The target is MliC, the membrane-bound lysozyme inhibitor of c-type lysozyme, from Parasphingopyxis.

Target sequence: MRSMAIATTFLALGACSGGSTTDTAEPDTAGPGTDIVAPETHEAIPQAFQGRWDFTEDTCADPGSEMRLDIEADRISYYESSATPETITQTGPGALTVDHRFSGEGEEWTETLAYSLSEDGERLTVTSPDGSMSVRMRCPA

Starting minibinder sequence: PPLPAAELAARLLAALERLRAKGGRLSREERREFIRLLNAFMMEAFDSYPEDEYYEIFMEAYKFLKNN

Predicted complex (target, then binder):
Amino acid sequence: MRSMAIATTFLALGACSGGSTTDTAEPDTAGPGTDIVAPETHEAIPQAFQGRWDFTEDTCADPGSEMRLDIEADRISYYESSATPETITQTGPGALTVDHRFSGEGEEWTETLAYSLSEDGERLTVTSPDGSMSVRMRCPA
Amino acid sequence: PPLPAAELAARLLAALERLRAKGGRLSREERREFIRLLNAFMMEAFDSYPEDEYYEIFMEAYKFLKNN
Repeated sequence: MRSMAIATTFLALGACSGGSTTDTAEPDTAGPGTDIVAPETHEAIPQAFQGRWDFTEDTCADPGSEMRLDIEADRISYYESSATPETITQTGPGALTVDHRFSGEGEEWTETLAYSLSEDGERLTVTSPDGSMSVRMRCPA
Repeated sequence: PPLPAAELAARLLAALERLRAKGGRLSREERREFIRLLNAFMMEAFDSYPEDEYYEIFMEAYKFLKNN
């Protein structure tokens, strides 16, 4: 019954060595018409989504923030959990669906979350399968 | 349909007052429910966020989570 909430980020030092390849075939197949309707899959989380995210400038400055979200190329870390992305699908401009393998406090589970960037790339919305959402700002480097 | 930010702010403050009056550490269920409410509030308040009142409500809820 201690500080364990469903949105709790568990610290798991998952040594994810996946996602080092960005050479997902992007052949120079310039189609004459730009009719891209199929979602793209990625080997790693695109750089535009990577970084530290939190609710406000003050929470960004707090190393103990329970709202902190750290996104790396091959790891996503919530307050008391971390995840390895298993499938990364780009569903639109600034929009991903990610199948996560979460790990925290000796438990493992899977969950699909959607990530959406604002047009300027400074806000990130995370949508859970039940439709609930959270919004964060990009923290300064 | 999402509730307006002012309604969510009122619910967040009411939850905060109830949990403070109860005392003790938050249970896992209480923390989860409080965080869901906080997220819903932030989703609706973010575009009207420049109001100092909404920012202070958020910071009070955030500090409560950290300390309990």

All structures and binding outcomes here are computed by a model, and none has been measured.

Step 1 makes I35L/N39L/M43Q/D47E along the binder's second helix. In the starting design, I35 rests on target M67, N39 on target S134, and M43 on target T125, M133, S134 and V135, while D47 forms a salt bridge with target R123. The variant is predicted to bind more weakly, so the starting design remains the parent sequence. The model cannot place the variant reliably. A polar glutamine may suit target M133 and V135 poorly, but any of the four substitutions could be responsible.

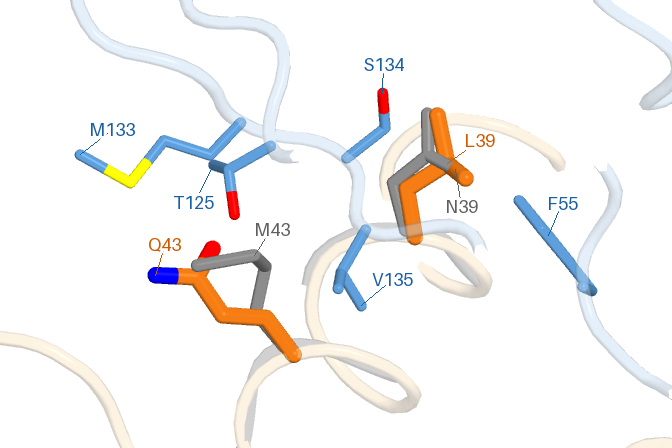
M43Q and N39L are overlaid on the parent's pose near target F55, M133, S134 and V135, with old side chains gray, new ones orange and target residues blue. Throughout, dashed lines are the polar contacts of just the one model drawn; the description keeps to bonds found in a majority of the models.

Step 2 tries I35R/L38M on the same helix, where I35 touches target M67 and L38 touches target F55 and M67. This pair is predicted to bind more tightly and becomes the parent sequence. R35 keeps the M67 contact and adds a salt bridge to target E66, while M38 lies against M67 alone. Binder M59 also gains contact with target T56 and T59, though some other packing along the third helix is lost. Arginine plausibly fits because its stem can cover methionine while its tip reaches the acid, but its effect cannot be separated from that of L38M.

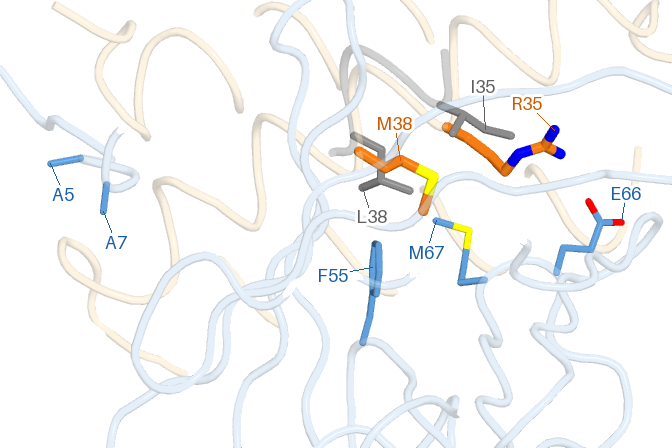
I35R and L38M are shown with target F55, E66 and M67.

Step 3 is K66M, replacing a third-helix lysine that forms a salt bridge with target D62. Predicted binding is about the same, and the parent sequence keeps K66. The methionine lies along target G64, S65 and E66, so packing on this loop may make up for the lost charge pair.

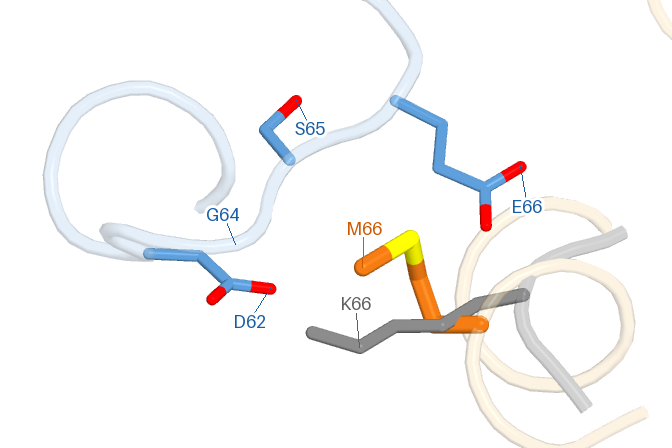
K66M is shown beside target D62, G64, S65 and E66.

Step 4, N39A, shortens a second-helix residue that now touches target F55 and S134. The result is predicted to bind far more tightly and is carried forward. A39 touches only F55. Elsewhere, binder R28 packs against target E105, binder R32 forms a salt bridge with it, and binder R35 adds packing on target E66. A small, helix-favoring side chain probably lets the helix settle against the target without burying a polar amide.

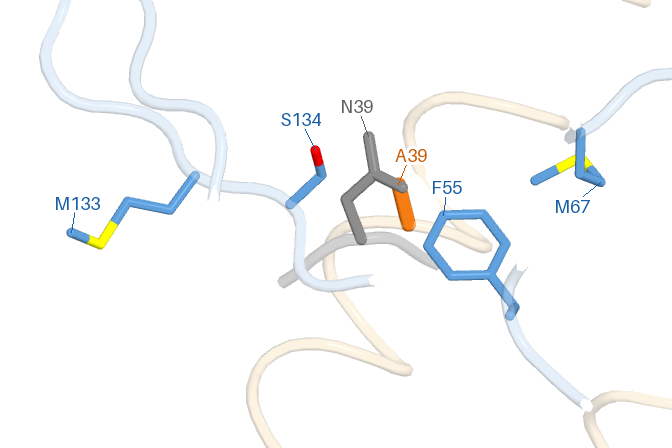
N39A is shown with target F55, M67, M133 and S134.

Step 5 combines M38Y/A39N, at positions that contact target M67 and F55 respectively. The variant is predicted to bind much more weakly and is dropped. Y38 reaches target F55 and M67, and N39 returns to target S134. The salt bridge from binder R32 to target E105 disappears, as does the packing of binder R35 and L65 on target E66. Undoing step 4 is a likely cause, although the bulky tyrosine may contribute.

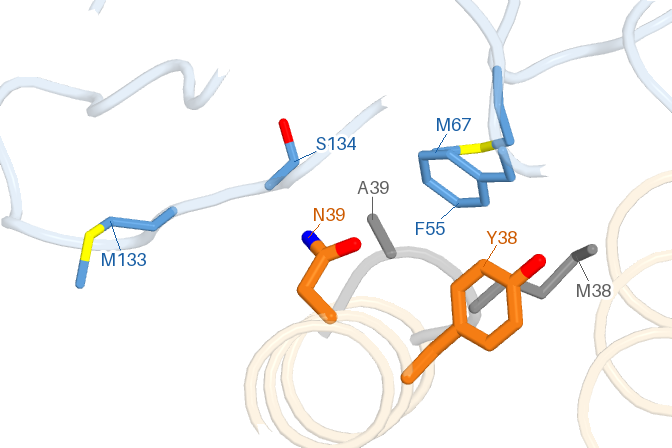
M38Y and A39N appear among target F55, M67, M133 and S134.

In step 6, M43V changes a second-helix residue lying across target strand residues M133, S134 and V135. The model predicts essentially unchanged binding, so the parent sequence stays. V43 retains M133 and S134, binder Y55 gains a hydrogen bond to the backbone of target D58, and binder F58 reaches target M67. A shorter nonpolar side chain seems sufficient here.

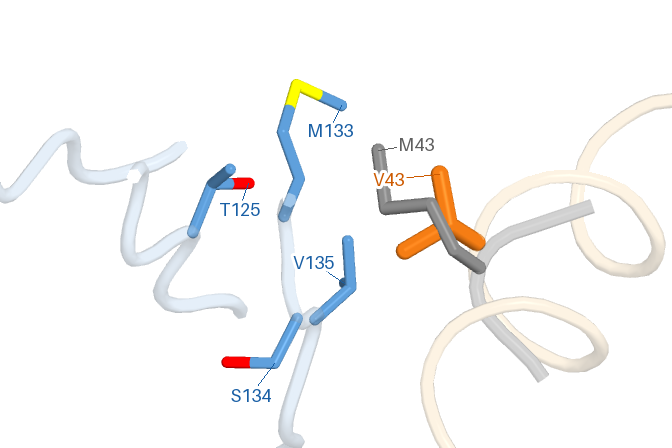
M43V is shown against target T125, M133, S134 and V135.

Step 7 introduces L65N near the end of the third helix, where the leucine leans on target E66. Binding is predicted to be far weaker, and L65 is kept. No dependable binding geometry emerges. Asparagine is polar and a poor helix former, so it may disturb the binder's own packing as well as the interface.

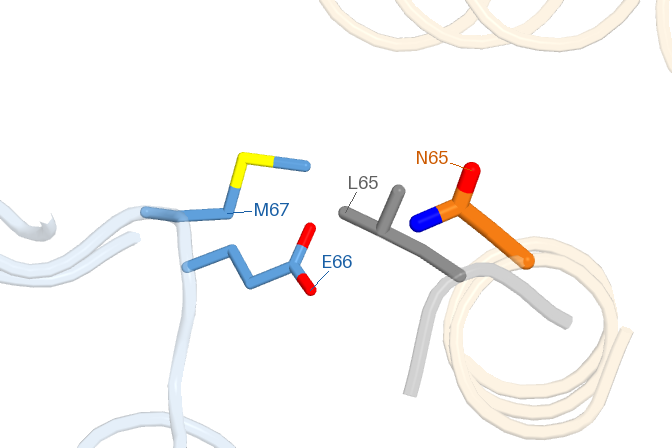
L65N is shown near target E66 and M67.

Step 8, K66D, reverses the charge of the lysine paired with target D62. This variant is predicted to bind much more weakly and is set aside. Its placement is uncertain, but repulsion from target D62 and E66 is a reasonable explanation. Since methionine is tolerated here, adding a negative charge probably matters more than losing the positive one.

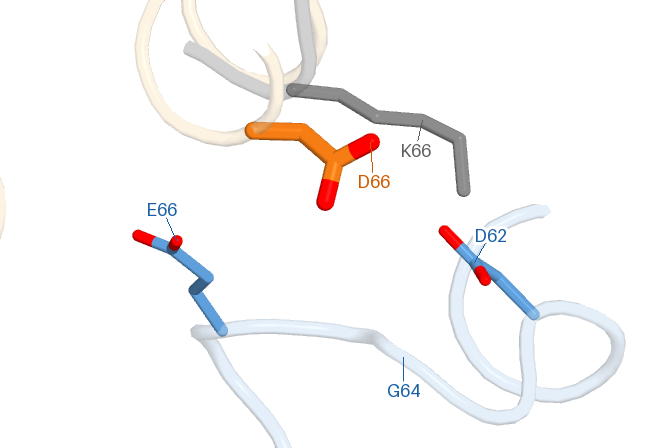
K66D is shown with target D62, G64 and E66.

Step 9 makes Y62H in the third helix. The tyrosine nestles among target T59, D62, S65 and M67 and hydrogen-bonds to D62. With histidine, the design is predicted to bind more weakly, so Y62 stays. H62 still touches T59, S65 and M67 but loses D62, and binder R32 loses its salt bridge to target E105. New contacts from binder Y55 and F58 apparently do not compensate. The shorter ring probably cannot span this site as tyrosine does.

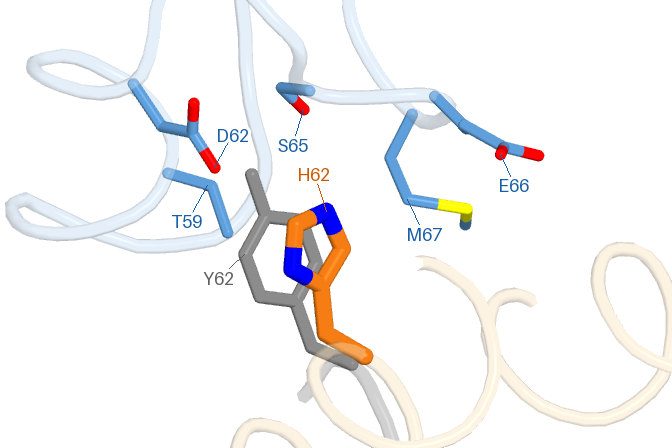
Y62H is shown among target T59, D62, S65 and M67.

Step 10 applies R28G/R35Y/D47R/Y55R. In the parent sequence, R28, R35 and D47 form salt bridges with target E105, E66 and R123 respectively, and R35 also covers target M67. Binder Y55 touches target T56 and hydrogen-bonds to target D58. Much weaker binding is predicted, and none of the substitutions is kept. The model finds no convincing complex. Removing several complementary charges at once could explain this, but no single substitution can be blamed.

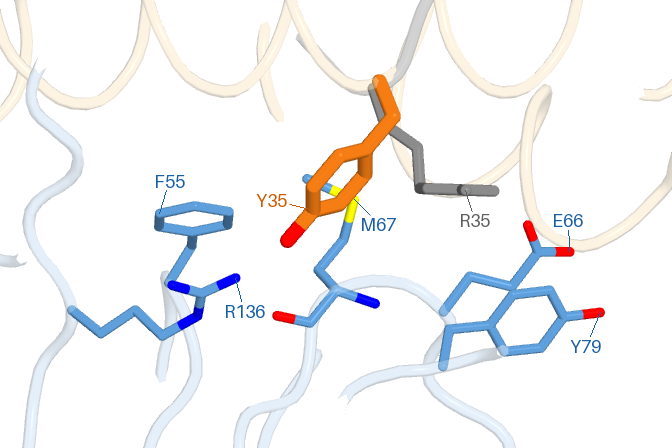
R35Y is overlaid on the parent's pose near target F55, E66, M67 and Y79.

Step 11, Y62S, returns to the tyrosine that contacts target T59, D62, S65 and M67. The serine variant is predicted to bind far more weakly and is discarded. It has no reliable docked structure. Taken with Y62H, this suggests that neither a hydroxyl nor a smaller ring is enough, and that the site favors tyrosine's combination of bulk and reach.

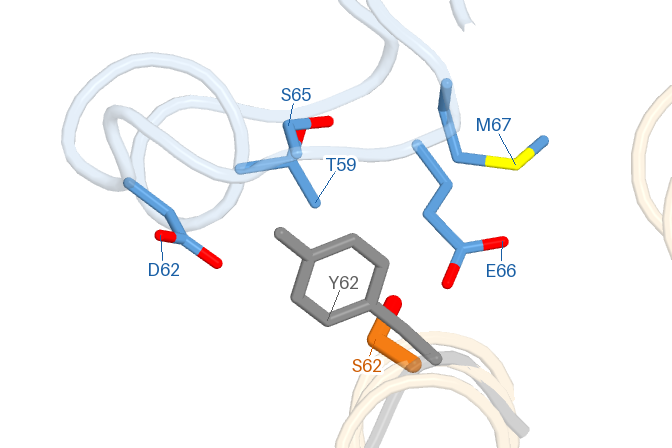
Y62S is superimposed on the parent's pose beside target T59, D62, S65 and M67.

Step 12 pairs M42I/Y62L, changing that same tyrosine and the second-helix methionine resting on target F55. The prediction is for much weaker binding, leaving the parent sequence unchanged. The new contacts cannot be trusted. Leucine cannot hydrogen-bond to target D62 through its side chain, which fits the other substitutions of Y62, but the branched isoleucine may carry its own cost.

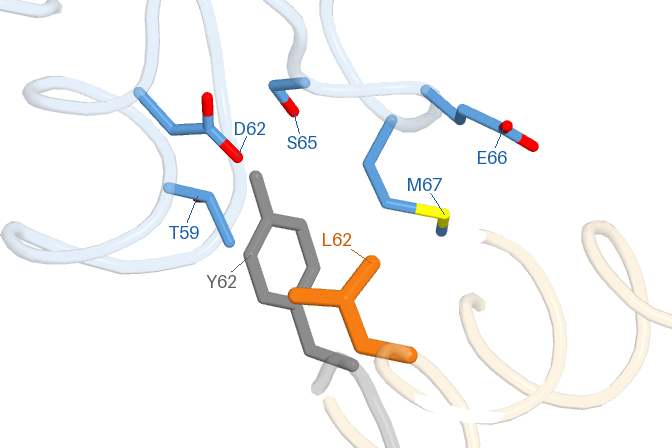
Y62L is shown with target T59, D62, S65 and M67.

Step 13 makes R31K/M38R/Y55F/L65M. Binder R31 forms a salt bridge with target E66, which L65 also touches. Binder M38 covers target M67, and Y55 meets target T56 and D58. The combination is predicted to bind far more weakly and is not kept. With no settled pose, contacts cannot explain the result. Placing a charge at the nonpolar position 38 is one possible cause, untested on its own.

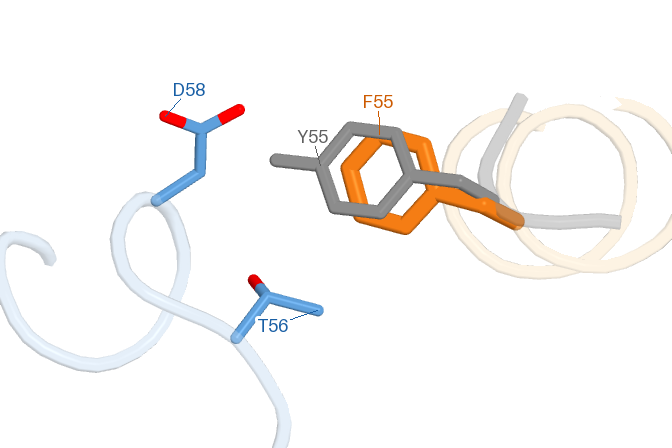
Y55F is shown next to target T56 and D58.

Step 14, F58T, replaces a third-helix ring that sits against target F55 and T56. This design is predicted to bind much more weakly, so F58 remains. The model cannot position it with confidence. Threonine is probably too small and polar to replace the ring's packing against the target phenylalanine.

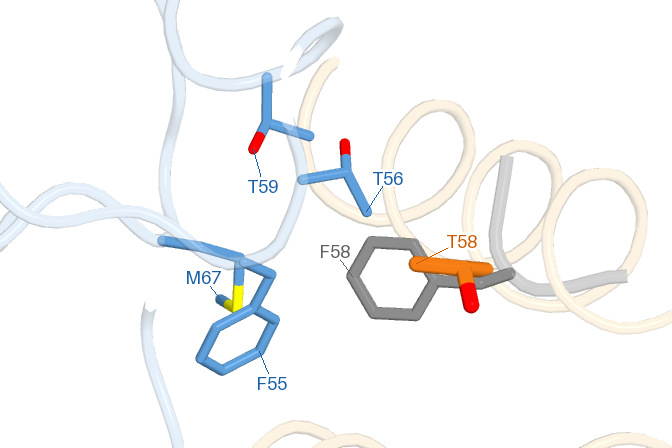
F58T is shown with target F55, T56, T59 and M67.

Step 15 brings together K22R/M43V/F46H/K66M. K22, in the first helix, has no consistent target contact. M43 lies on target M133, S134 and V135, F46 touches target R123 and V135, and K66 pairs with target D62. The variant is predicted to bind more tightly and becomes the parent sequence.

R22 still makes no lasting contact, V43 keeps target M133 and S134, H46 keeps target R123 and V135, and M66 lines target G64, S65 and E66. Binder R32 loses its salt bridge to target E105 and binder L65 leaves target E66, so neither contact seems essential. M43V and K66M each change little alone, which points to F46H, K22R or a combined effect. The contacts do not settle which.

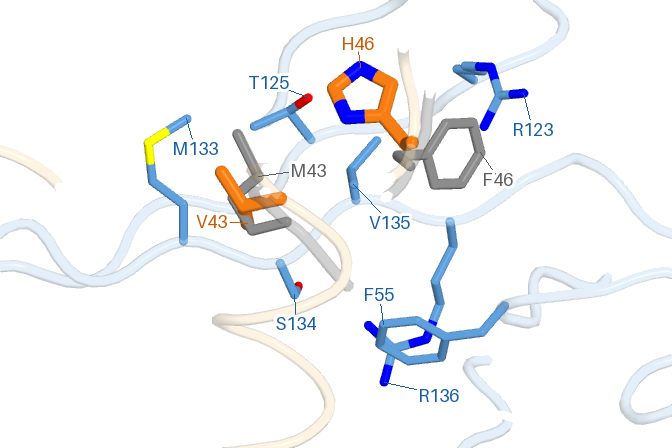
M43V and F46H are shown with target R123, M133, S134 and V135.

Step 16 is M42K, at the methionine that contacts target F55. Far weaker binding is predicted, and the parent sequence keeps M42. No trustworthy complex is available to inspect. Lysine is similarly long and flexible, so the likely problem is burying its charge in a nonpolar part of the interface.

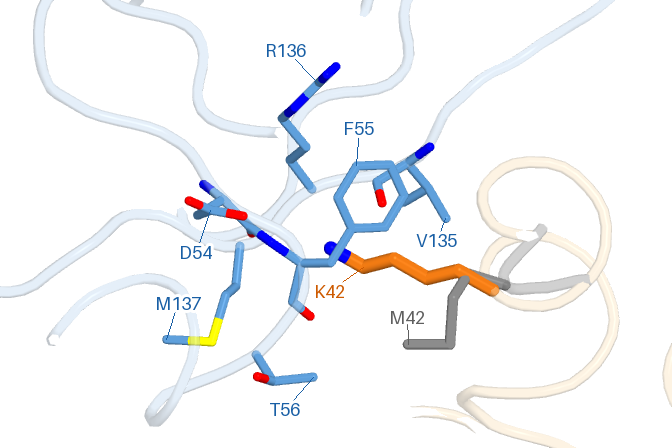
M42K is overlaid on the parent's pose near target D54, F55, T56 and V135.

Step 17 tries R28L/M66L. Binder R28 packs against target E105 and forms a salt bridge with it, while M66 follows target G64, S65 and E66. The pair is predicted to bind much more weakly and is dropped. L28 has no stable target contact, and L66 only grazes target D62 and G64. Both the lost charge pair and the poorer fit of a branched side chain on the loop may contribute.

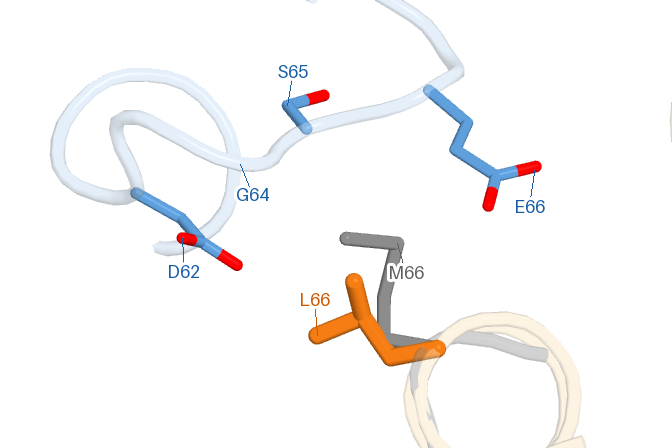
M66L is shown beside target D62, G64, S65 and E66.

Step 18, Y55K, replaces the third-helix tyrosine that touches target T56 and hydrogen-bonds to target D58. It is predicted to bind about as tightly as the parent sequence, which is retained. K55 forms a salt bridge with target E57 instead, apparently trading one useful interaction for another along this acidic stretch.

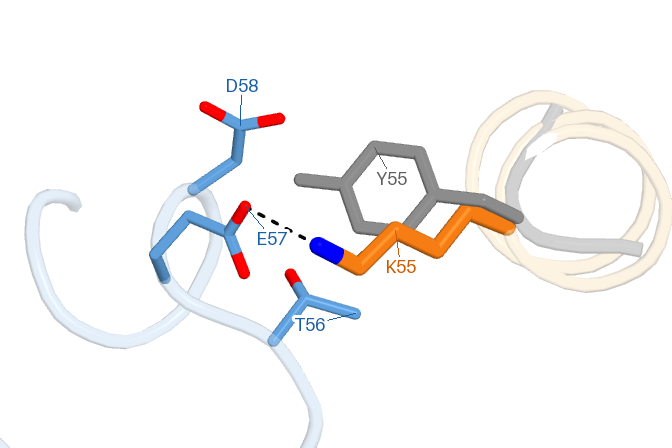
Y55K is shown with target T56, E57 and D58.

The best design overall comes from step 15. It carries K22R/I35R/L38M/N39A/M43V/F46H/K66M and is predicted to bind far more tightly than the starting design, with a confidently modelled interface.

Final sequence: PPLPAAELAARLLAALERLRARGGRLSREERREFRRLMAAFMVEAHDSYPEDEYYEIFMEAYKFLMNN

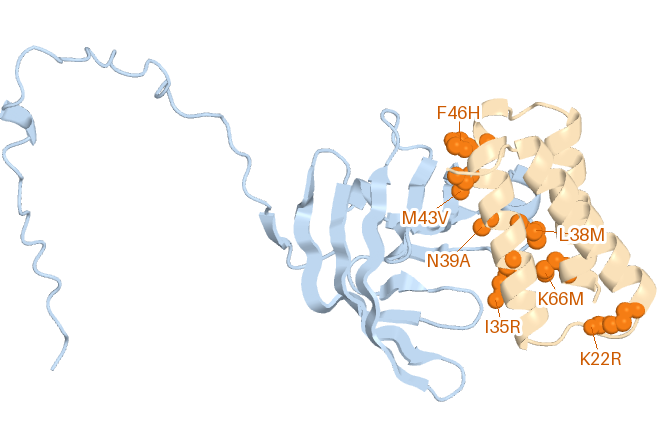
The final complex is shown with the target pale blue, the binder pale orange and the side chains that differ from the start as orange spheres.

For this target, the predictions favor a nonpolar center over target F55 and M67, built from binder M38, A39, M42 and F58. The clearest preferences are for a small alanine at binder position 39, an uncharged methionine at 42, an aromatic ring at 58 and a tyrosine at 62 that reaches target D62. Around that center, the favored design meets target E105 and E66 with arginines at 28, 31 and 35, although none is tested alone.

There is more freedom at binder position 43 (methionine or valine), 55 (tyrosine or lysine) and 66 (lysine or methionine), and either phenylalanine or histidine at 46 can cover target R123 and V135. The predictions argue against an acid at binder position 66, lysine at 42, asparagine at 39 or 65, and smaller replacements for F58 or Y62.